Side-chain requirements for a nanobody against an archaeal protein kinase

The site on this target, an archaeal non-specific serine/threonine protein kinase, posed a problem of mixed chemistry. An acidic loop, a helix bearing both greasy and charged side chains, and the edge of a sheet lay close together. A binder had to cover the nonpolar surface while leaving the polar groups around it with partners or with water. All structures and binding effects described here were computed, and experiments might show something different.

Target sequence: MAMSLSKRKRPHLEDKQVVQKSKTEEEVFDRPTFHALSKMIEKGTFDTLDYPICTGKEANVFRASTKNGFVAVKIYRTTAPVLKRMHKYMEGDNRFKDILHNKFEVMRAWARKEYKNLQVMHDAGCRVPAPILCDRNIVAMEFLGHEGVPYSTLKETGSLNPQRDFELILEDVAKLYAAEIVHADLSEFNILMDDRGPYLIDVGQAVLLSHPQAEDFLRHDVENLVKYFRHHGVKADLEECIKKVKGK

Starting nanobody: QVQLQESGGGLVQAGGSLRLSCAVSGSLRSIELMDWYRQAPGKQRELVASLLGDESPSYADSVKGRFTITRDNAKNTVYLQMNSLKPEDTAVYYCHAIIFGGDGGFRLKAYWGQGTQVTVSS

This is the structural model for those sequences.
């Protein structure tokens, strides 16, 4: 059974139980994926792949254990419907123009796209998971959680300080814009809540400003934020927020 | 605690045959992938044969038609039957497995054997 991060109950620390799913129900690994995982283990990226902490139609995110903590390991599905969707997204993105000749390269390019997006966003000072490693359909990144339990989404728990968190998220959107990138899938489902500030996740669909629809995607991202936070008591004007994001 | 133990290596004349075994011991839920790798002197380790669940085996081009990987689920053992051996097959052969639940939990981990020497004399 697939579970989204939004279904996770905020645990009491002493009572937190590791979410366990039948491995066989979520096994979409092919032979090259297993070999890529083994290489990551051999390099010391992580010691074990534990269990999925988020499952979706395009990818599963696993918690993985290291000597000193955890990492998150996102594994993109390699099924034909998923590859077809990835190919369509990439046709609209100039960064992938030269690699659309080979379907098998599409899957690797998509994972690499998310890895590179994380690098750019992290280097721009945005609160995103720090990228660690990418190989084939696998992206290893910082585990965002406490004592092995992933942080909850903004949708799941809301914000204890909506004004502050709204401003921090908008600041990150502005940093992305200055780095010429748009998240393009920003919503309360893709924001993880930590007391020190929210984190943006699921950056695989991010686009460059050169994308023909980048401005529409940016507007949609800001609209989603404004809509959510207005419902939670924040006074925000969409056009003012867009100007602020663009540095105007 | 899961362990992999190879056996069956040795010295053999060109054209001969050997059967390598890799016994998997310890408590586990499932063995997802079983591989044989080899490493010749001065070369990088290369994948030789691979068995994913009940799917058809996969082989390196250099051994197709000569090597066969098989599995005995009752014994948790994988075999590499090597026929028509050539001097260039000389290498240390390693068993490799991706195993789910080696500690009774829901964790996936990679395991390697210690290796067994195969030497093919001309």
């Amino acid at each position: 059974m697939a579970m989204s991060l939004s279904k996770r109950k905020r645990p009491h620390l002493e009572d937190k139980q590791v979410v366990q799913k039948s491995k066989t129900e979520e096994e979409v690994f092919d032979r090259p994926t297993f070999h890529a995982l083994s290489k990551m283990i051999e390099k010391g990226t992580f010691d074990t792949l534990d269990y999925p902490i988020c499952t979706g139609k395009e990818a599963n995110v696993f918690r993985a254990s290291t000597k000193n903590g955890f990492v998150a390991v996102k594994i993109y599905r390699t099924t034909a419907p998923v590859l077809k969707r990835m190919h369509k997204y990439m046709e609209g993105d100039n960064r992938f123009k030269d690699i659309l000749h080979n379907k098998f390269e599409v899957m690797r390019a998509w994972a690499r796209k998310e890895y590179k997006n994380l690098q750019v966003m992290h280097d721009a000072g945005c609160r995103v998971p720090a990228p660690i490693l990418c190989d084939r359909n696998i992206v290893a990144m910082e585990f965002l959680g406490h004592e092995g339990v992933p942080y909850s989404t903004l949708k799941e728990t809301g914000s204890l300080n909506p004004q502050r968190d709204f401003e921090l998220i908008l600041e990150d959107v502005a940093k992305l814009y200055a780095a010429e990138i748009v998240h393009a899938d920003l919503s309360e489902f893709n924001i993880l809540m930590d007391d020190r500030g929210p984190y943006l996740i699921d950056v695989g669909q991010a686009v460059l400003l050169s994308h023909p629809q980048a401005e529409d995607f940016l507007r949609h991202d800001v609209e989603n934020l404004v809509k959510y936070f207005r419902h939670h008591g924040v006074k925000a004007d969409l056009e003012e927020c867009i100007k602020k994001v663009k540095g105007k | 605690q899961v362990q992999l133990q190879e056996s069956g290596g040795g010295l053999v004349q060109a054209g001969g045959s050997l059967r390598l075994s890799c016994a998997v011991s310890g408590s586990l839920r499932s063995i997802e992938l079983m591989d044989w790798y080899r490493q010749a002197p001065g070369k990088q380790r290369e994948l030789v044969a691979s068995l994913l669940g009940d799917e058809s085996p996969s082989y390196a081009d250099s051994v197709k038609g000569r090597f066969t990987i098989t599995r005995d689920n009752a014994k948790n053992t994988v075999y590499l039957q090597m026929n028509s051996l050539k001097p260039e097959d000389t290498a240390v052969y390693y068993c490799h497995a991706i195993i789910f639940g080696g500690d009774g939990g829901f964790r996936l981990k990679a395991y390697w054997g210690q290796g067994t020497q195969v030497t093919v004399s001309s």

Residues are numbered sequentially along each chain, not by an antibody convention. Every substitution was made in the nanobody, and residues belong to it unless identified as the target's.

Round 1 applied R107S/K109E/A110G to CDR3 of the starting design. R107 had rested against target T48 and D50, K109 against target T48, and A110 had grazed target S38 and I41. Predicted affinity fell sharply, and no reliable pose emerged. Exchanging positive charge for negative near an acidic strand may have contributed, but the three effects could not be separated.

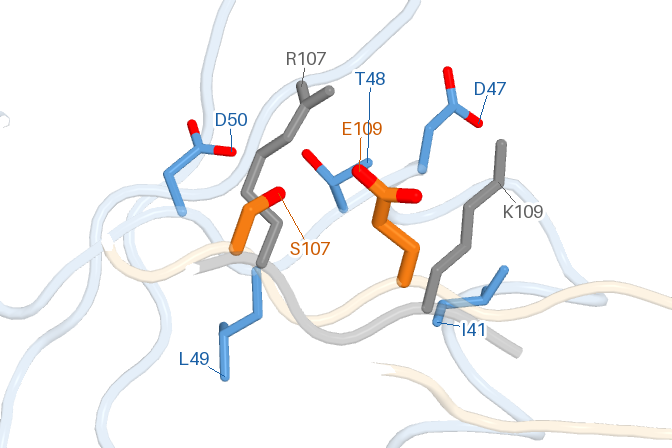
R107S and K109E near target T48 and D50, with old side chains gray, new ones orange and target residues blue. The close-ups each come from a single predicted structure, whose polar contacts are dashed; only those that persist from model to model count as bonds in the text.

Round 2 tested D54S, at a CDR2 position with no steady target contact. It was predicted to stabilize the complex and became the running best. The serine found no partner either, although R29 gained a salt bridge to target E25, F100 met target T24, and L33 and L47 lost some packing on the helix. Local contacts did not explain the gain; removing a negative charge may have eased the approach to the acidic loop.

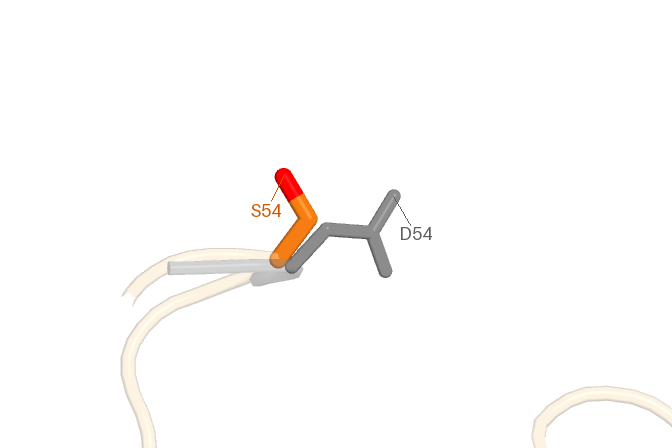
D54S, with no target residue close enough to be drawn.

Round 3 added I98F/G105P/A110M in CDR3. I98 had packed only on target F34, G105 had no steady partner, and A110 barely reached the helix. Predicted affinity rose, and all three were carried forward. F98 now covered target F34, L37, S38 and I41, while M110 lay across target S38, I41 and E42, and P105 brushed target Q17. Framework W112 gained a hydrogen bond to target E42, though the R29 salt bridge was lost. Larger side chains probably filled space along the helix, but none could be credited alone.

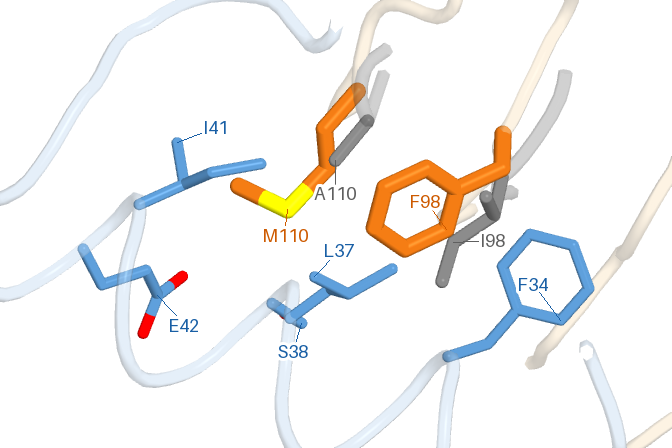
I98F and A110M beside target F34, L37, S38, I41 and E42.

In round 4, the substitutions were E32K/L51R/L52V/F98H. E32 in CDR1 had touched target F34; in CDR2, L51 had grazed target R31 and L52 had packed on target D30, R31 and F34; F98 spanned the helix. The set was predicted to destabilize the complex greatly and was discarded. H98 hydrogen-bonded to target S38 and the F34 backbone but gave up target L37 and I41, and V52 no longer reached target D30. Polar bonds apparently compensated poorly for lost packing, and the added positive charges found no salt bridges.

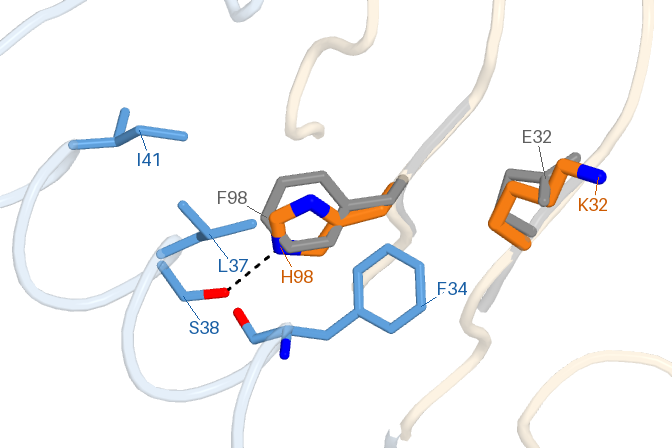
F98H and E32K, shown with target F34, L37, S38 and I41.

Round 5 introduced G53S in CDR2, where the glycine had no lasting contact. Predicted affinity was essentially unchanged, so the running best stood. The serine also lacked a partner, and a new salt bridge from E55 to target R31 brought no evident benefit.

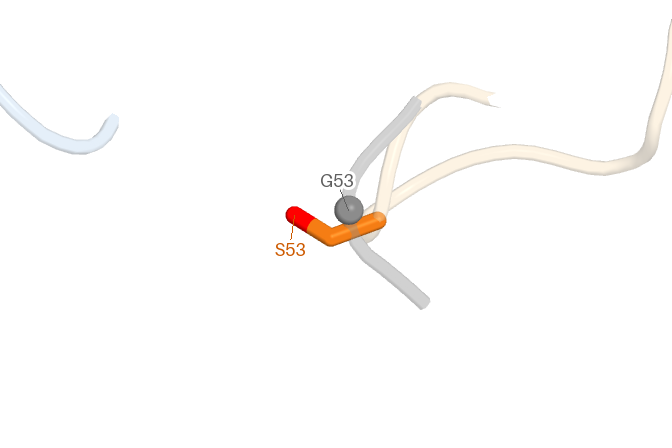
G53S, with no target residue within drawing distance.

Round 6 combined D35T/S58Y/K109Y/M110K. D35 had hydrogen-bonded to target H35, S58 had touched target R31, K109 target T48, and M110 the helix around target I41. A large fall in predicted affinity followed, and the set was dropped. With no dependable pose, the cause remained uncertain: losing the aspartate's bond, crowding by tyrosines and placing a charge against nonpolar surface were all plausible.

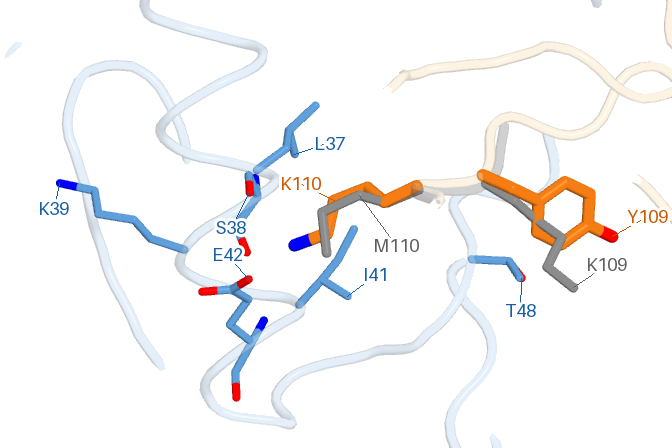
M110K and K109Y laid onto the earlier design's pose, near target S38, I41, E42 and T48.

Round 7 brought together E32Q/G53S/P57T/F100L. E32 had packed on target F34 and P57 had grazed target R31, while G53 and F100 had no steady partners. The combination was predicted to stabilize the complex and became the running best. The pose shifted, engaging the acidic loop. Q32 packed on target E27, V28 and F34 and hydrogen-bonded to the V28 backbone. S53 bonded to the target E25 and E27 backbone and the E27 side chain, and the previously installed S54 also bonded to target E27. T57 and L100 made only glancing contact. Since G53S alone had done little, the serine probably needed its companions; a neutral amide at 32 may have let the loop come close.

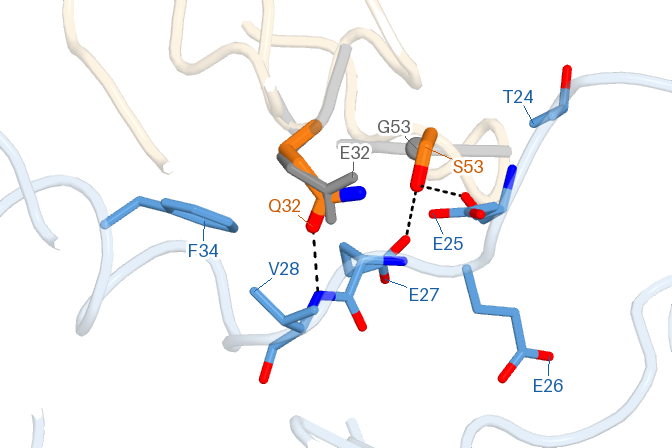
E32Q and G53S beside target T24 to V28 and F34, with the old binder laid onto the new pose.

Round 8 tried S54L/S58T/F98L/F106L. S54 had bonded to target E27, S58 had touched target R31, F98 had covered the helix, and F106 in CDR3 had packed among target V28, L49, Y51, P52 and F62. Predicted affinity dropped steeply, and nothing was retained. T58 kept its contact, but L54 had none, L98 reached only target F34, and L106 merely skimmed the surface. S53 also lost its bonds to the loop backbone. Leucine evidently reproduced neither a hydroxyl's bonding nor a ring's breadth.

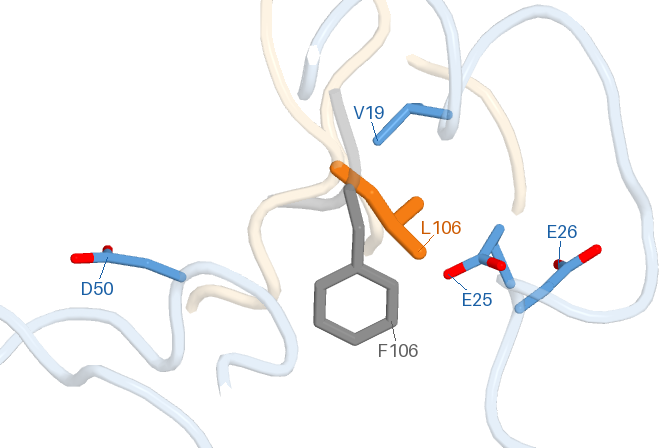
F106L near target V19, E25, E26 and D50, with the old binder laid onto the new pose.

Round 9, Q32E/E55G/T57P/L100F, restored three earlier residues and removed a CDR2 charge. Q32 had engaged the target loop and F34, E55 had no steady contact, and T57 and L100 had grazed target R31 and E25, respectively. The variant was predicted to destabilize the complex and was set aside. In a shifted pose, E32 touched target K21 and F34 but sat near the like charge of target E25, and S53 lost its backbone partners. Repulsion at 32 was a reasonable explanation, though it was not isolated.

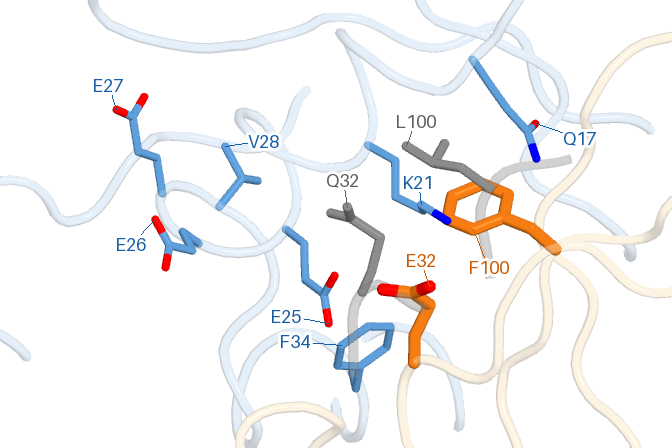
Q32E and L100F, shown with target K21, E25, E27, V28 and F34.

Round 10 examined S54N/S58Q/F106L/L108Y. Besides the contacts of S54 with target E27, S58 with target R31 and F106 with the sheet, this involved L108, which had packed on target F29, F34 and L49 and paired with the L49 backbone. Predicted affinity fell far below that of the running best. Y108 kept the pairing but lost target F34, N54 had no partner, L106 barely touched, and Q32 left the loop as the pose moved. The loss probably reflected several poorer fits at once.

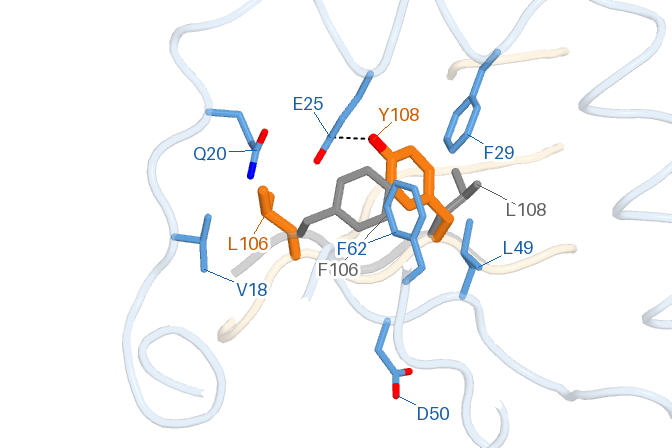
F106L and L108Y near target F29, L49, D50 and F62, with the old binder laid onto the new pose.

Round 11 made the single substitution M110Q, where methionine had lain on target S38, I41 and E42. Predicted affinity held level, and methionine was kept. Glutamine still packed on target S38 and I41 and hydrogen-bonded to target S38 and E42, while H96 lost its bond to target S38. This partly polar stretch of helix seemed to accept either long, uncharged side chain.

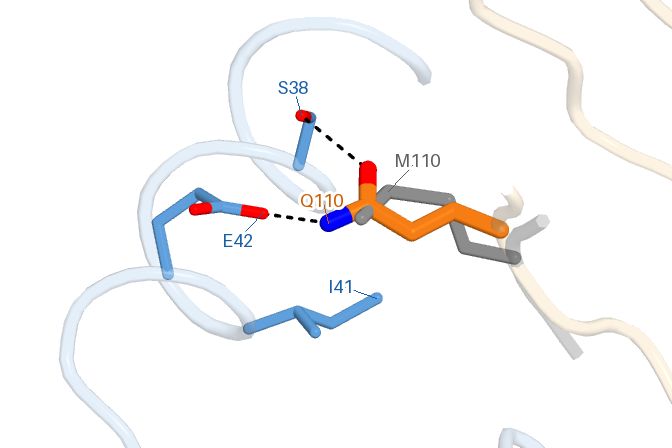
M110Q beside target S38, I41 and E42.

Round 12 tested M34S, at a CDR1 position without steady target contact. It was predicted to leave stability about the same and was not adopted. The serine made no contact either, as expected for a position that usually faces the nanobody core.

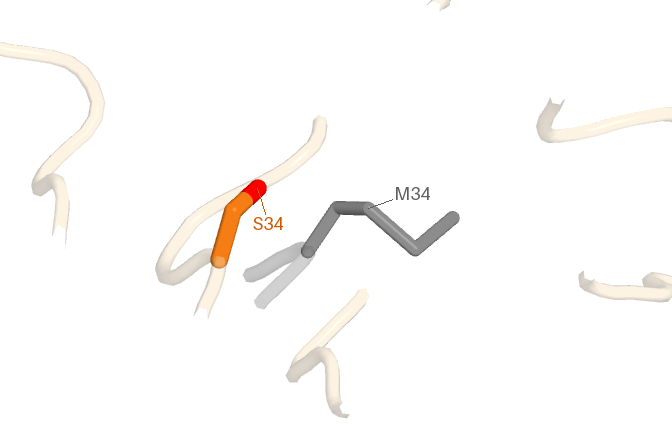
M34S, with no target residue near enough to appear.

Round 13 comprised Q32R/M34V/S54D/F98I. Q32 and S54 had bonded to the target loop, M34 had no partner, and F98 had stretched from target F34 to I41. The set was predicted to destabilize the complex severely and was rejected. The pose moved, R32 and I98 each touched only target F34, and neither V34 nor D54 had a steady contact. The return of aspartate at 54 and the smaller side chain at 98 probably undid earlier gains, and arginine formed no salt bridge despite the acidic loop.

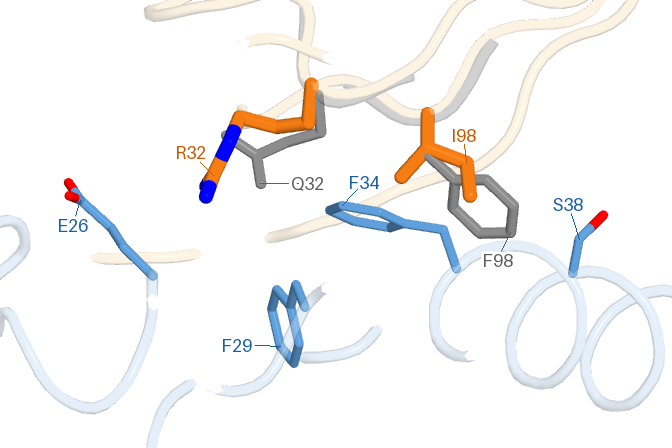
Q32R and F98I near target E26, F29, F34 and S38, with the old binder laid onto the new pose.

Round 14 applied R29G in CDR1, where the arginine had formed a salt bridge with target E25. Predicted affinity barely moved, and the running best remained. Glycine made no contact, and F106 also lost its packing on target V28, L49 and Y51. The salt bridge therefore appeared dispensable, and the result cautioned against attributing the earlier losses to F106 alone.

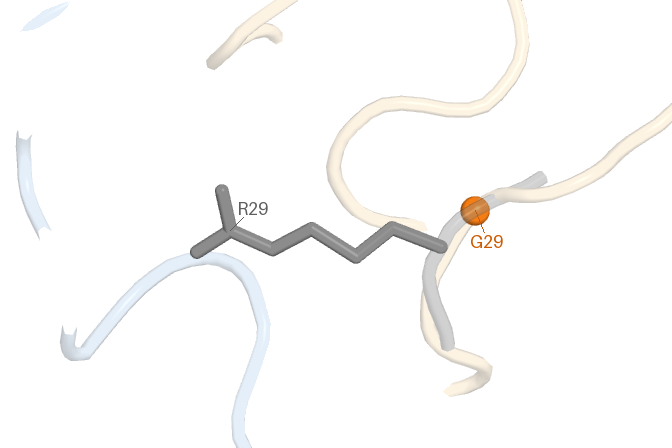
R29G, with the old binder laid onto the new pose and no target residue close enough to be drawn.

Round 15 tested F98Y, adding a hydroxyl to the ring that had covered target F34, L37, S38 and I41. Predicted affinity fell, so phenylalanine stayed. Tyrosine hydrogen-bonded to target S38 and to the helix backbone, but lost its packing on target L37, and H96 lost its bond to target S38. As with histidine, new polar bonds seemed not to repay the loss of nonpolar contact.

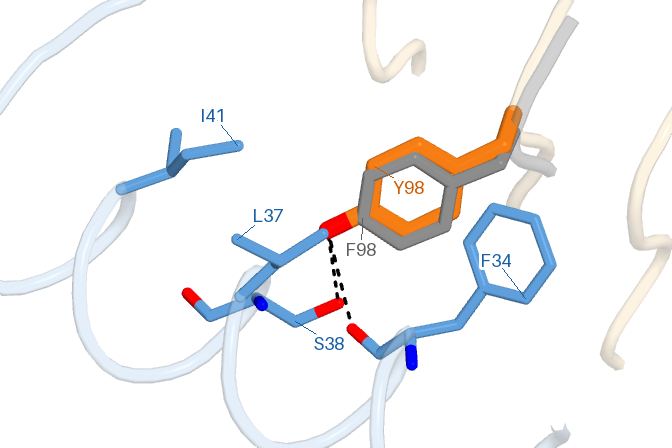
F98Y beside target F34, L37, S38 and I41.

Round 16 introduced S50E/L100G/L108I. S50 in CDR2 had hydrogen-bonded to target R31, L100 had grazed target E25, and L108 had packed on target F29, F34 and L49. These substitutions were predicted to destabilize the complex and were not kept. In a shifted pose, E50 gained a salt bridge to target R31 and a bond to target H35, and R107 paired with the target strand. However, G100 touched nothing, I108 retained only its backbone pairing, and Q32 left the loop. The lost packing and loop contacts likely outweighed the new polar interactions.

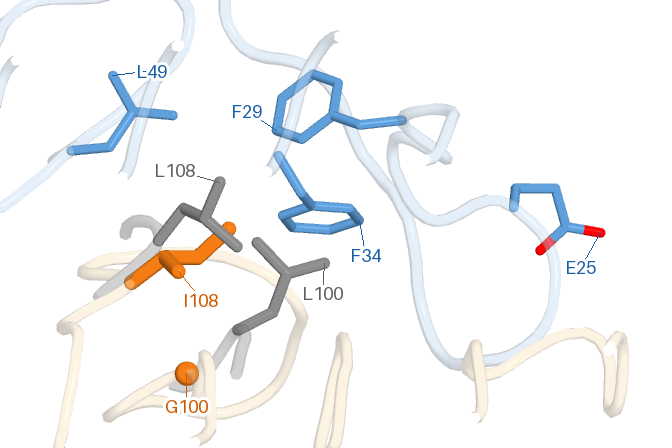
L108I and L100G, shown with target E25, F29, F34 and L49.

The best design overall was that of round 7, carrying E32Q/G53S/D54S/P57T/I98F/F100L/G105P/A110M. Its predicted affinity was far above that of the starting nanobody, and its interface was modelled with confidence.

Final nanobody: QVQLQESGGGLVQAGGSLRLSCAVSGSLRSIQLMDWYRQAPGKQRELVASLLSSESTSYADSVKGRFTITRDNAKNTVYLQMNSLKPEDTAVYYCHAFILGGDGPFRLKMYWGQGTQVTVSS

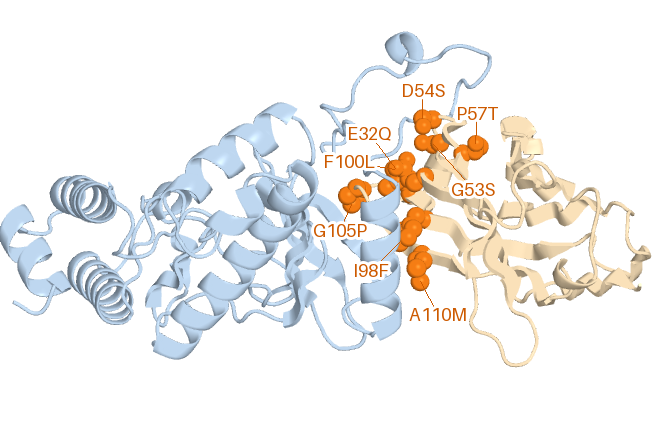
The final complex, with the target pale blue, the binder pale orange and side chains that differ from the start as orange spheres.

Taken together, the predictions favored nonpolar CDR3 side chains against the target's helix and sheet: phenylalanine at 98 over target F34, L37 and I41, leucine at 108 against target F29, F34 and L49, and, less certainly, phenylalanine at 106. Position 110 accepted methionine or glutamine. At the acidic loop they favored neutral hydrogen-bond donors, with Q32, S53 and S54 engaging target E25 to V28. Around these, S50, L52 and S56 met target R31, D35 met target H35, H96 met target S38, and R45 and W112 met target E42, although none was varied alone.

The predictions argued most directly against aspartate at 54 and a hydroxyl on the ring at 98. Evidence from combined substitutions also disfavored charge at 32, smaller side chains at 98 and 106, and reshaping L108. Extra salt bridges or hydrogen bonds brought no predicted advantage where they came at the cost of close nonpolar packing.